# Changes to an antibody Fv against a Sulfurimonas plasmid stabilization system protein

The target is a plasmid stabilization system protein from Sulfurimonas.

Target sequence: MRIVRSKKYTTSLQEIMKFISFDSKNRALGFRNQLDKQISNIVNMPYKCRKSIYFDDEDIRDLIYKGYTIVYKVDEEKSTITIAGIKKYKAEL

Starting heavy chain (HC) and light chain (LC), each numbered sequentially: VH: QVQLQQSGAELMKPGASVKISCKATGYNIAFDYLAWVKQRPGHGLEWIGEIFPDYGSTNYNEKFKGKATFTADTSSNTAYMQLSSLTSEDSAVYYCARLDYLIITYAYWGQGTTLTVSS VL: DIQMTQTTSSLSASLGDRVTISCRASQDIGNYLNWYQQKPDGTVKLLIYYTSKLASGVPSRFSGSGSGTDYSLTISNLEQEDIATYFCQQQKSDTLTFGGGTKLEIK

The predicted pose of the binder on its target:
């Protein structure tokens, strides 16, 4: 399976990294490098992450990383995982 | 498309001051880090420092504190570096560069401005 | 300040060759190491960031490697357009520093 990143994901990631960089540029780069590692690991177990709380679709999953939710969709017919977005994570209480 | 357009070559006398400009197109300078870099003939590159124009925050290389002053005019989308008390050691090419936030690296460079200080 | 050393100041090679340019940091820089190309006309271009990641639009014949204090840039299958000076640059500290550069000539 291959990973495809949407424009919505890339645009949101850029704003998040700009925000982190006001505190520390190296922390922003470290955040992205570890996030990319987490995303690349999705192909090993695509359904390990929970079903997305934002969509009623078993193929849409949420990866939680460092206070952010990465929403992705598994398309087994095309052997593609699409990273659809990234947003601030809110834990349910 | 991001472009950084620097002002033209300068010929200056020792003891004078000079102001080099870096005009941005394709993005708003107010919300991005912009750096200045010095290159003397036969020498490598020296990072002078950076500015974040919206906050007016600056970070100077200690070697250039008191020599370089960064400003920006967000209405003209232009950053400036002033060099004071010029000496022959200030003769160099000066670059401006913009940070790419996806990779946290200065990826976009101006064409350079040549400063010659001679008596 | 973190000192960056490129012990080879100039290098001659033939078209189609593979060359490696070395860079050493005065302390561990945690892979926060970039490579820049400066063409003879003065144009500066980012090639590699974070040790090994290829910048946008850079040909795959460029690659980077290393860790700790020791880093290298490799250019495979040299082309005429690769005539330039190559600089390493660390961003581990808030004060960015560059290596002295390695001038590459095609003989």
């Amino acid at each position: 399976m291959r990973i495809v990143r949407s424009k919505k994901y890339t645009t949101s990631l850029q704003e998040i990294m700009k925000f982190i960089s006001f505190d520390s540029k190296n922390r922003a780069l470290g955040f992205r490098n570890q996030l990319d590692k987490q995303i690349s690991n999705i192909v090993n177990m695509p359904y390990k992450c929970r079903k997305s709380i934002y969509f009623d679709d078993e193929d849409i999953r949420d990866l939680i990383y460092k206070g952010y939710t990465i929403v992705y969709k598994v398309d087994e017919e095309k052997s593609t995982i699409t990273i659809a977005g990234i947003k601030k994570y809110k834990a349910e209480l | 498309q991001v472009q950084l357009q620097q002002s033209g070559a300068e010929l200056m006398k020792p003891g004078a001051s000079v102001k080099i400009s870096c005009k941005a197109t394709g993005y708003n300078i107010a919300f991005d880090y912009l750096a200045w870099v010095k290159q003397r003939p036969g020498h490598g590159l020296e990072w002078i420092g950076e500015i974040f124009p919206d906050y007016g925050s600056t970070n100077y290389n200690e070697k250039f504190k008191g020599k370089a002053t960064f400003t920006a005019d967000t209405s003209s989308n232009t950053a400036y570096m002033q060099l004071s008390s010029l000496t022959s050691e200030d003769s160099a090419v000066y670059y401006c560069a913009r940070l790419d936030y996806l990779i946290i690296t200065y990826a976009y460079w101006g064409q350079g401005t040549t400063l010659t200080v001679s008596s | 300040d973190i000192q960056m050393t490129q012990t080879t100041s100039s290098l001659s090679a033939s078209l189609g060759d593979r060359v490696t340019i070395s860079c050493r940091a005065s302390q561990d820089i945690g892979n926060y190491l970039n490579w820049y190309q400066q063409k003879p006309d003065g144009t500066v271009k980012l090639l590699i960031y974070y040790t090994s990641k290829l910048a946008s639009g850079v040909p795959s014949r460029f690659s980077g490697s290393g860790s700790g204090t020791d880093y290298s840039l490799t250019i495979s299958n040299l082309e005429q357009e690769d005539i330039a000076t190559y600089f390493c640059q660390q961003q581990k500290s808030d004060t960015l520093t560059f290596g002295g550069g390695t001038k590459l000539e095609i003989k």

All structures and shifts in binding described here are predicted rather than measured.

## HC L99Y and LC Y50N

After HC L99Y and LC Y50N, the binder is predicted to bind more loosely. In the starting design, HC L99 in CDR-H3 rests against target K25, and LC Y50 in CDR-L2 covers target L29 and N33. The candidate cannot be placed reliably, so crowding near K25 and lost cover over L29 are only possible explanations. The starting sequence remains the working design.

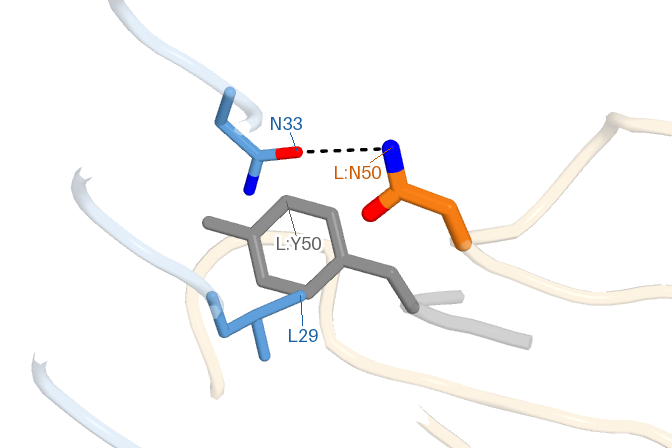
LC Y50N is shown beside target L29 and N33, with the old side chain gray, the new one orange and target residues blue. Dashes in these pictures mark polar contacts in a single prediction; the text counts only contacts that most of the models share.

## HC Y33F and LC Y32F

The main point about HC Y33F and LC Y32F is that together they strengthen the predicted interaction. Each removes a hydroxyl from a CDR1 ring. HC F33 still lies against target F22 and K25, while LC F32 stays against target N26 and L29 but loses the hydrogen bond to the N26 backbone. Ring packing therefore seems to matter more than the hydroxyls, although neither change is tested alone. Both enter the working design.

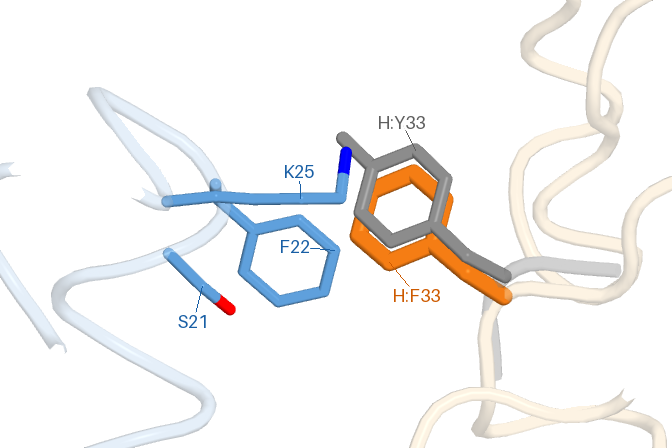
HC Y33F is shown with target S21, F22 and K25.

## HC Y55K

For HC Y55K, predicted affinity goes up. This CDR-H2 position touches target F22 before and after, so the contacts do not explain the gain. Lysine can lay its methylene chain against an aromatic ring while leaving its charge in water, which may suit this site. The change is kept.

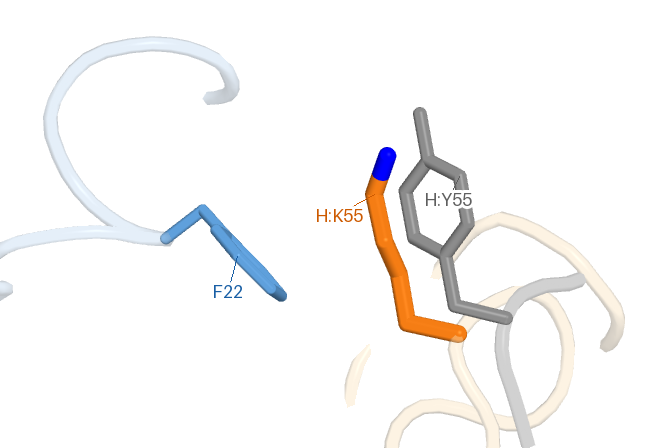
HC Y55K is shown with target F22.

## HC I103E and LC Y50F

The candidate with HC I103E and LC Y50F is expected to bind more loosely than the working design. HC I103 in CDR-H3 only grazes target L29, and the glutamate grazes target L29 and R32 without forming a salt bridge. LC F50 retains the tyrosine's contacts with target L29 and N33. An unpaired charge beside a leucine may be costly, but the missing hydroxyl could also contribute. Neither change is kept.

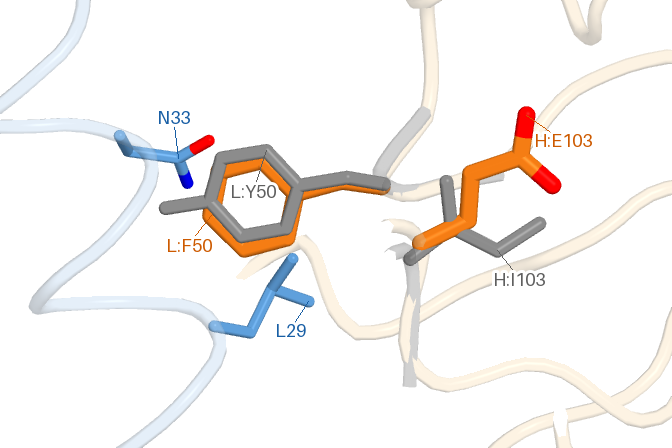
LC Y50F and HC I103E are shown with target L29 and N33.

## HC F52W

After HC F52W, the binder is predicted to bind as before. Either ring at this CDR-H2 position meets target F22, and the larger indole finds no additional partner. The working design retains HC F52.

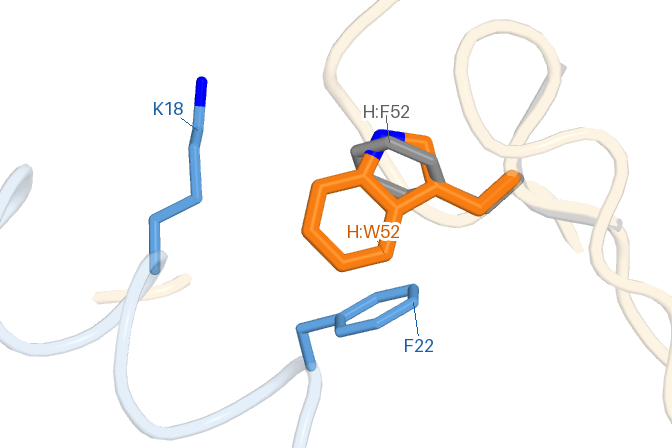
HC F52W is shown with target K18 and F22.

## HC F52W, HC K55L and HC L102Y

The effect of HC F52W, K55L and L102Y is to weaken the predicted interaction greatly. Beforehand, HC F52 and K55 contact target F22, while HC L102 in CDR-H3 nestles against target T10, L13 and Q14 and makes a backbone hydrogen bond to target R32. No dependable structure emerges for the candidate. Because HC F52W is neutral alone, suspicion falls on the other changes, and tyrosine may be too bulky for the leucine's site. All are discarded.

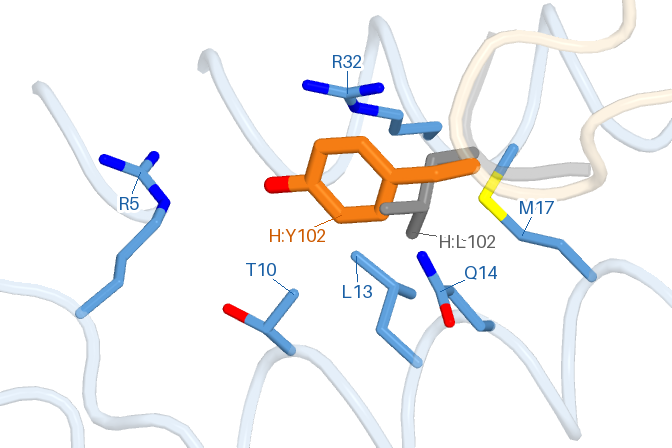
HC L102Y is shown with target R5, T10, L13, Q14, M17 and R32.

## HC D32T and HC F52G

For HC D32T and F52G, predicted affinity stays about level. The salt bridge from HC D32 in CDR-H1 to target K18 disappears, as does the contact of HC F52 with target F22, and neither replacement engages the target steadily. HC K55 also leaves F22, while HC P53 moves against it. The lost contacts appear dispensable or compensated. The working design is unchanged.

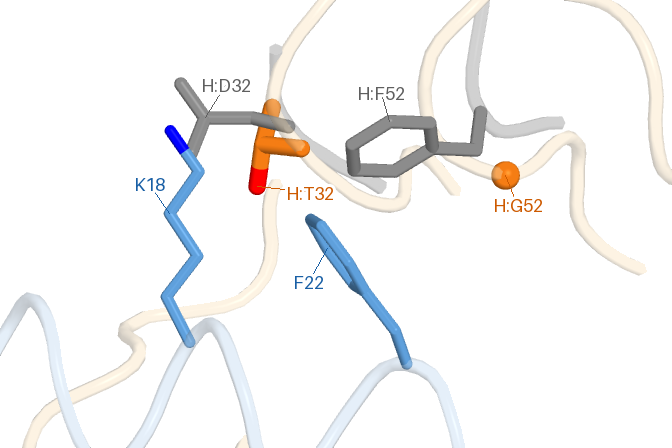
HC D32T and HC F52G are shown with target K18 and F22.

## HC S57K and HC I104T

The candidate with HC S57K and I104T is expected to bind far more tightly than the working design. Where HC S57 in CDR-H2 only brushes target F22, the longer lysine lies against it and hydrogen-bonds to its backbone. In CDR-H3, HC T104 gives up the isoleucine's contact with target M17 but keeps target K25, A28 and L29. LC Q91 also gains a hydrogen bond to target N26. The new polar contacts, a better fit of the smaller threonine, or both may account for the gain. Both changes are carried forward.

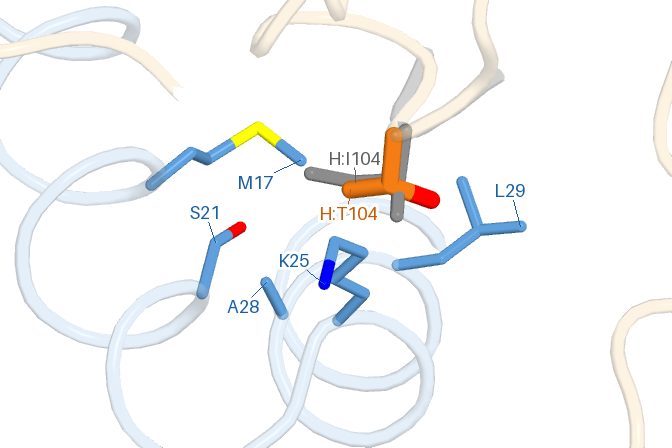
HC I104T is shown with target M17, S21, K25, A28 and L29.

## HC F33L, HC Y101W and HC T104W

After HC F33L, Y101W and T104W, the binder is predicted to bind far more loosely. In the working design, HC F33 meets target F22 and K25, HC Y101 meets target K18 and S21, and HC T104 meets target K25, A28 and L29. The new arrangement is too uncertain to describe. Tryptophans could overcrowd CDR-H3 against the helical surface, and leucine removes an aromatic partner for target F22. None is kept.

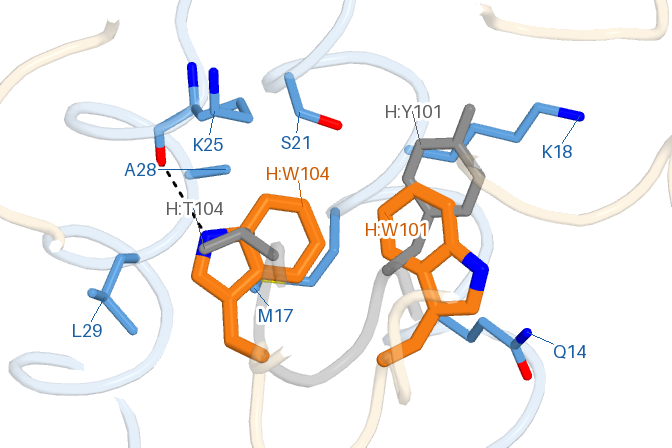
HC T104W and HC Y101W are shown with target Q14, M17, K18, S21, K25, A28 and L29.

## LC F32M

The main point about LC F32M is that it weakens the predicted interaction. The phenylalanine at this stage contacts target N26, and methionine reaches both N26 and L29. LC Y50 gains packing and a hydrogen bond with target N33, but HC T104 loses target K25 and LC Q91 loses a hydrogen bond to target N26. A rigid ring may support the neighboring contacts better than a flexible chain. LC F32 stays.

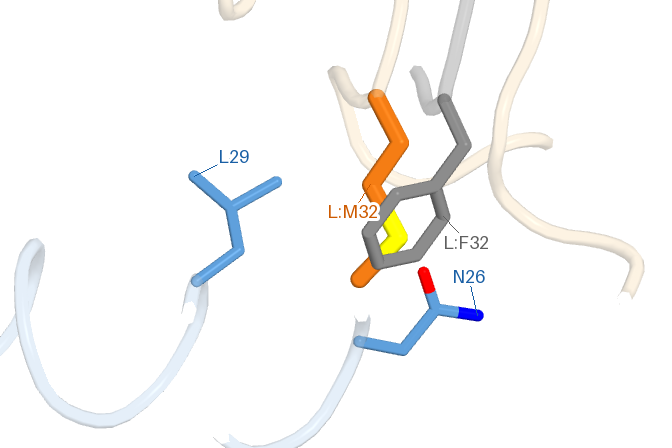
LC F32M is shown with target N26 and L29.

## HC D32Y, HC D54I and HC I103T

For HC D32Y, D54I and I103T, predicted affinity rises. HC Y32 trades the salt bridge with target K18 for a glancing contact with target Q14. HC position 54 in CDR-H2 has no stable partner in either form, and HC position 103 still only skims target L29 and R32.

Elsewhere, HC F31 settles against target K18, framework residue LC Y49 against target L29, and LC Y50 against target N33, while HC T104 loses target A28. The benefit may thus be indirect and cannot be assigned to one change. All three join the working design.

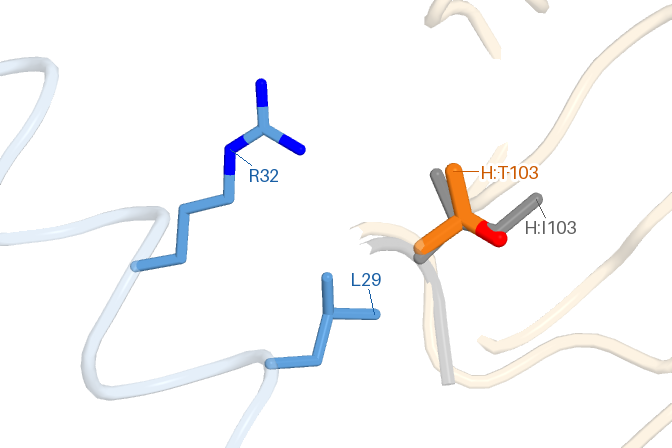
HC I103T is shown with target L29 and R32.

## HC L99S and LC Q91N

The candidate with HC L99S and LC Q91N is expected to bind much more loosely than the working design. Serine replaces the leucine's packing against target K25 with a hydrogen bond. In CDR-L3, the shorter LC N91 keeps only the backbone hydrogen bond to target N26. HC F31 also loses target K18, and HC T104 loses target K25. A hydrogen bond may be a poor substitute for nonpolar cover along K25, though the LC change could share the cost. Both are discarded.

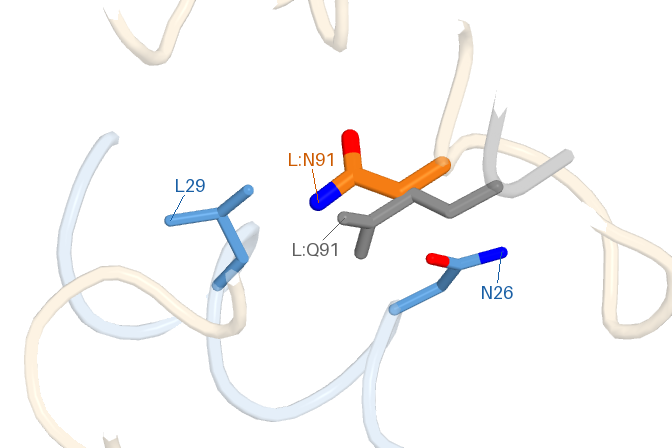
LC Q91N is shown with target N26 and L29.

## LC Q91T, LC K92Y and LC D94N

After LC Q91T, K92Y and D94N, the binder is predicted to bind about as before. LC T91 retains only the backbone hydrogen bond to target N26. LC Y92 forms its own backbone bond to N26, which the lysine hardly reaches, and LC position 94 has no lasting contact either way. CDR-L3 may tolerate these changes because it binds largely through its backbone. They are not adopted.

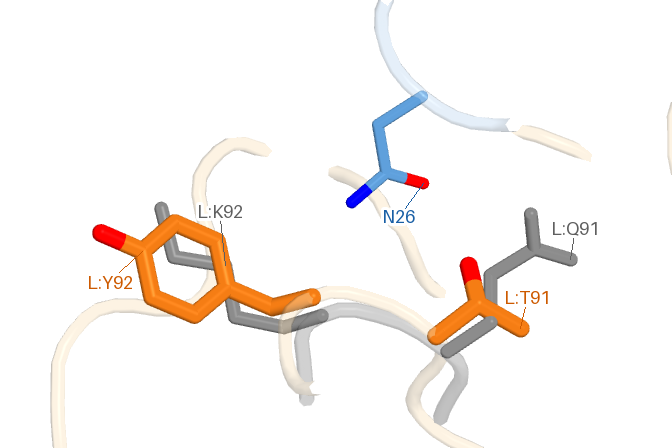
LC Q91T and LC K92Y are shown with target N26.

## HC F31D and LC Q91T

The net effect of HC F31D and LC Q91T is to leave the predicted interaction essentially unchanged. In CDR-H1, aspartate replaces ring packing against target K18 with a salt bridge. LC T91 again keeps the backbone bond to target N26 and loses the glutamine's additional one. The effects may each be small or may cancel. The working design stands.

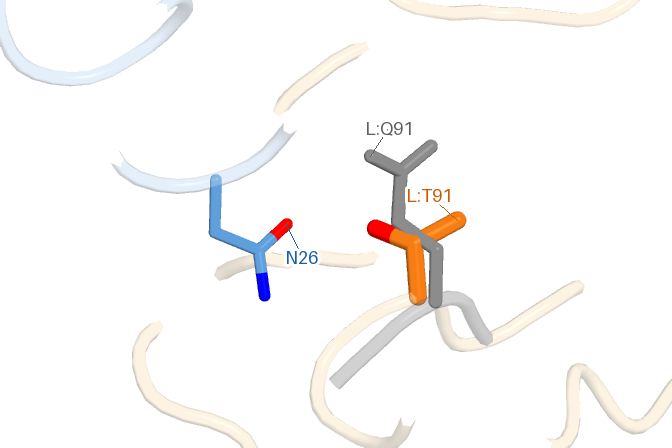
LC Q91T is shown with target N26.

## HC Y101E and HC T104V

For HC Y101E and T104V, predicted affinity falls sharply. HC Y101 lies against target K18 and S21, whereas glutamate meets target Q14 and K18 without a salt bridge. HC V104 keeps target K25 and L29 and adds A28. HC Y32 replaces HC F31 against target K18, LC Y49 loses target L29, and LC Q91 loses a hydrogen bond to target N26. Removal of the tyrosine ring or the threonine hydroxyl may unsettle the wider interface. Neither change is kept.

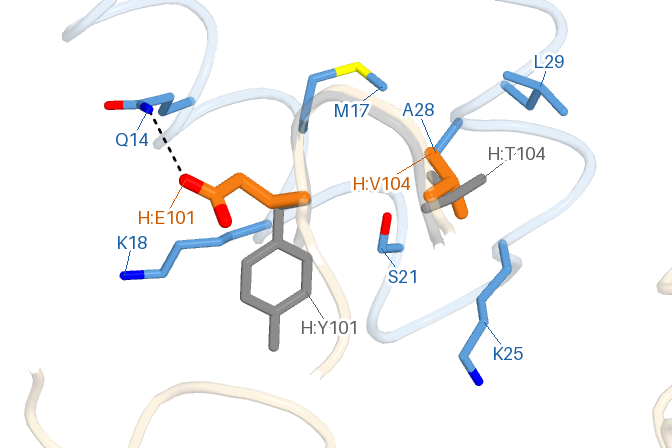
HC T104V and HC Y101E are shown with target Q14, M17, K18, S21, K25, A28 and L29.

## HC F33L and HC T104D

The candidate with HC F33L and T104D is expected to bind far more loosely than the working design. The changes remove the ring beside target F22 and K25 and introduce a charge where threonine meets target K25 and L29. Burying a carboxylate there could be costly, but no trustworthy model of the complex is available to support this. Both are discarded.

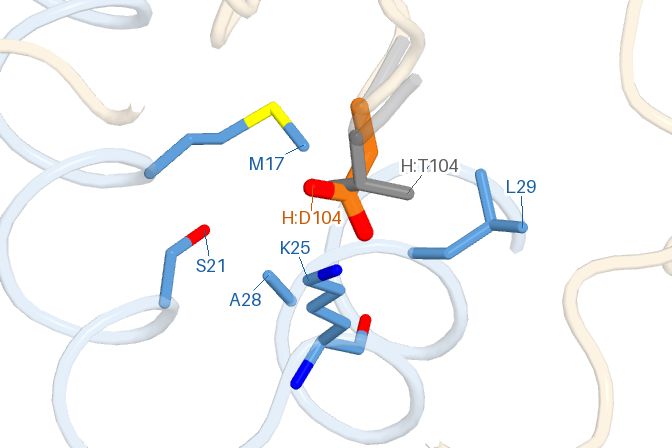
HC T104D is shown with target M17, S21, K25, A28 and L29.

## The final design and what the target favors

The best design carries HC D32Y, Y33F, D54I, Y55K, S57K, I103T and I104T, together with LC Y32F. It is predicted to bind far more tightly than the starting design, and its interface is modelled with confidence.

Final sequence: VH: QVQLQQSGAELMKPGASVKISCKATGYNIAFYFLAWVKQRPGHGLEWIGEIFPIKGKTNYNEKFKGKATFTADTSSNTAYMQLSSLTSEDSAVYYCARLDYLTTTYAYWGQGTTLTVSS VL: DIQMTQTTSSLSASLGDRVTISCRASQDIGNFLNWYQQKPDGTVKLLIYYTSKLASGVPSRFSGSGSGTDYSLTISNLEQEDIATYFCQQQKSDTLTFGGGTKLEIK

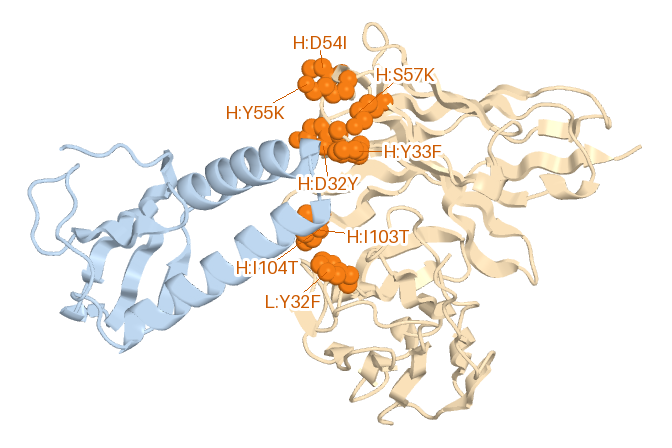
The whole final complex is shown with the target pale blue, the binder pale orange and side chains that differ from the start as orange spheres.

The predictions favor aromatic and aliphatic cover over the target's helical surface. HC F33 and L99 supply it around target F22 and K25, HC Y101 at target K18 and S21, and HC L102 at target L13 and Q14. LC F32, Y49 and Y50 extend it over target N26, L29 and N33, with phenylalanine preferred to methionine at LC 32. The polar anchors are the untested salt bridge from HC E50 to target K25, the backbone bond from HC L102 to target R32, and the hydrogen bonds from LC Q91 to target N26.

Lysine is favored over tyrosine at HC 55, as is the pairing of lysine at HC 57 with a small, neutral threonine at HC 104 over the original residues. HC 31, 32 and 52 and LC 92 and 94 appear more permissive. The predictions disfavor combinations that put bulky rings at HC 99, 102 or 104, put acidic residues at HC 101, 103 or 104, or reduce the nonpolar surface at HC 33 or 99, although none of these changes is assessed alone.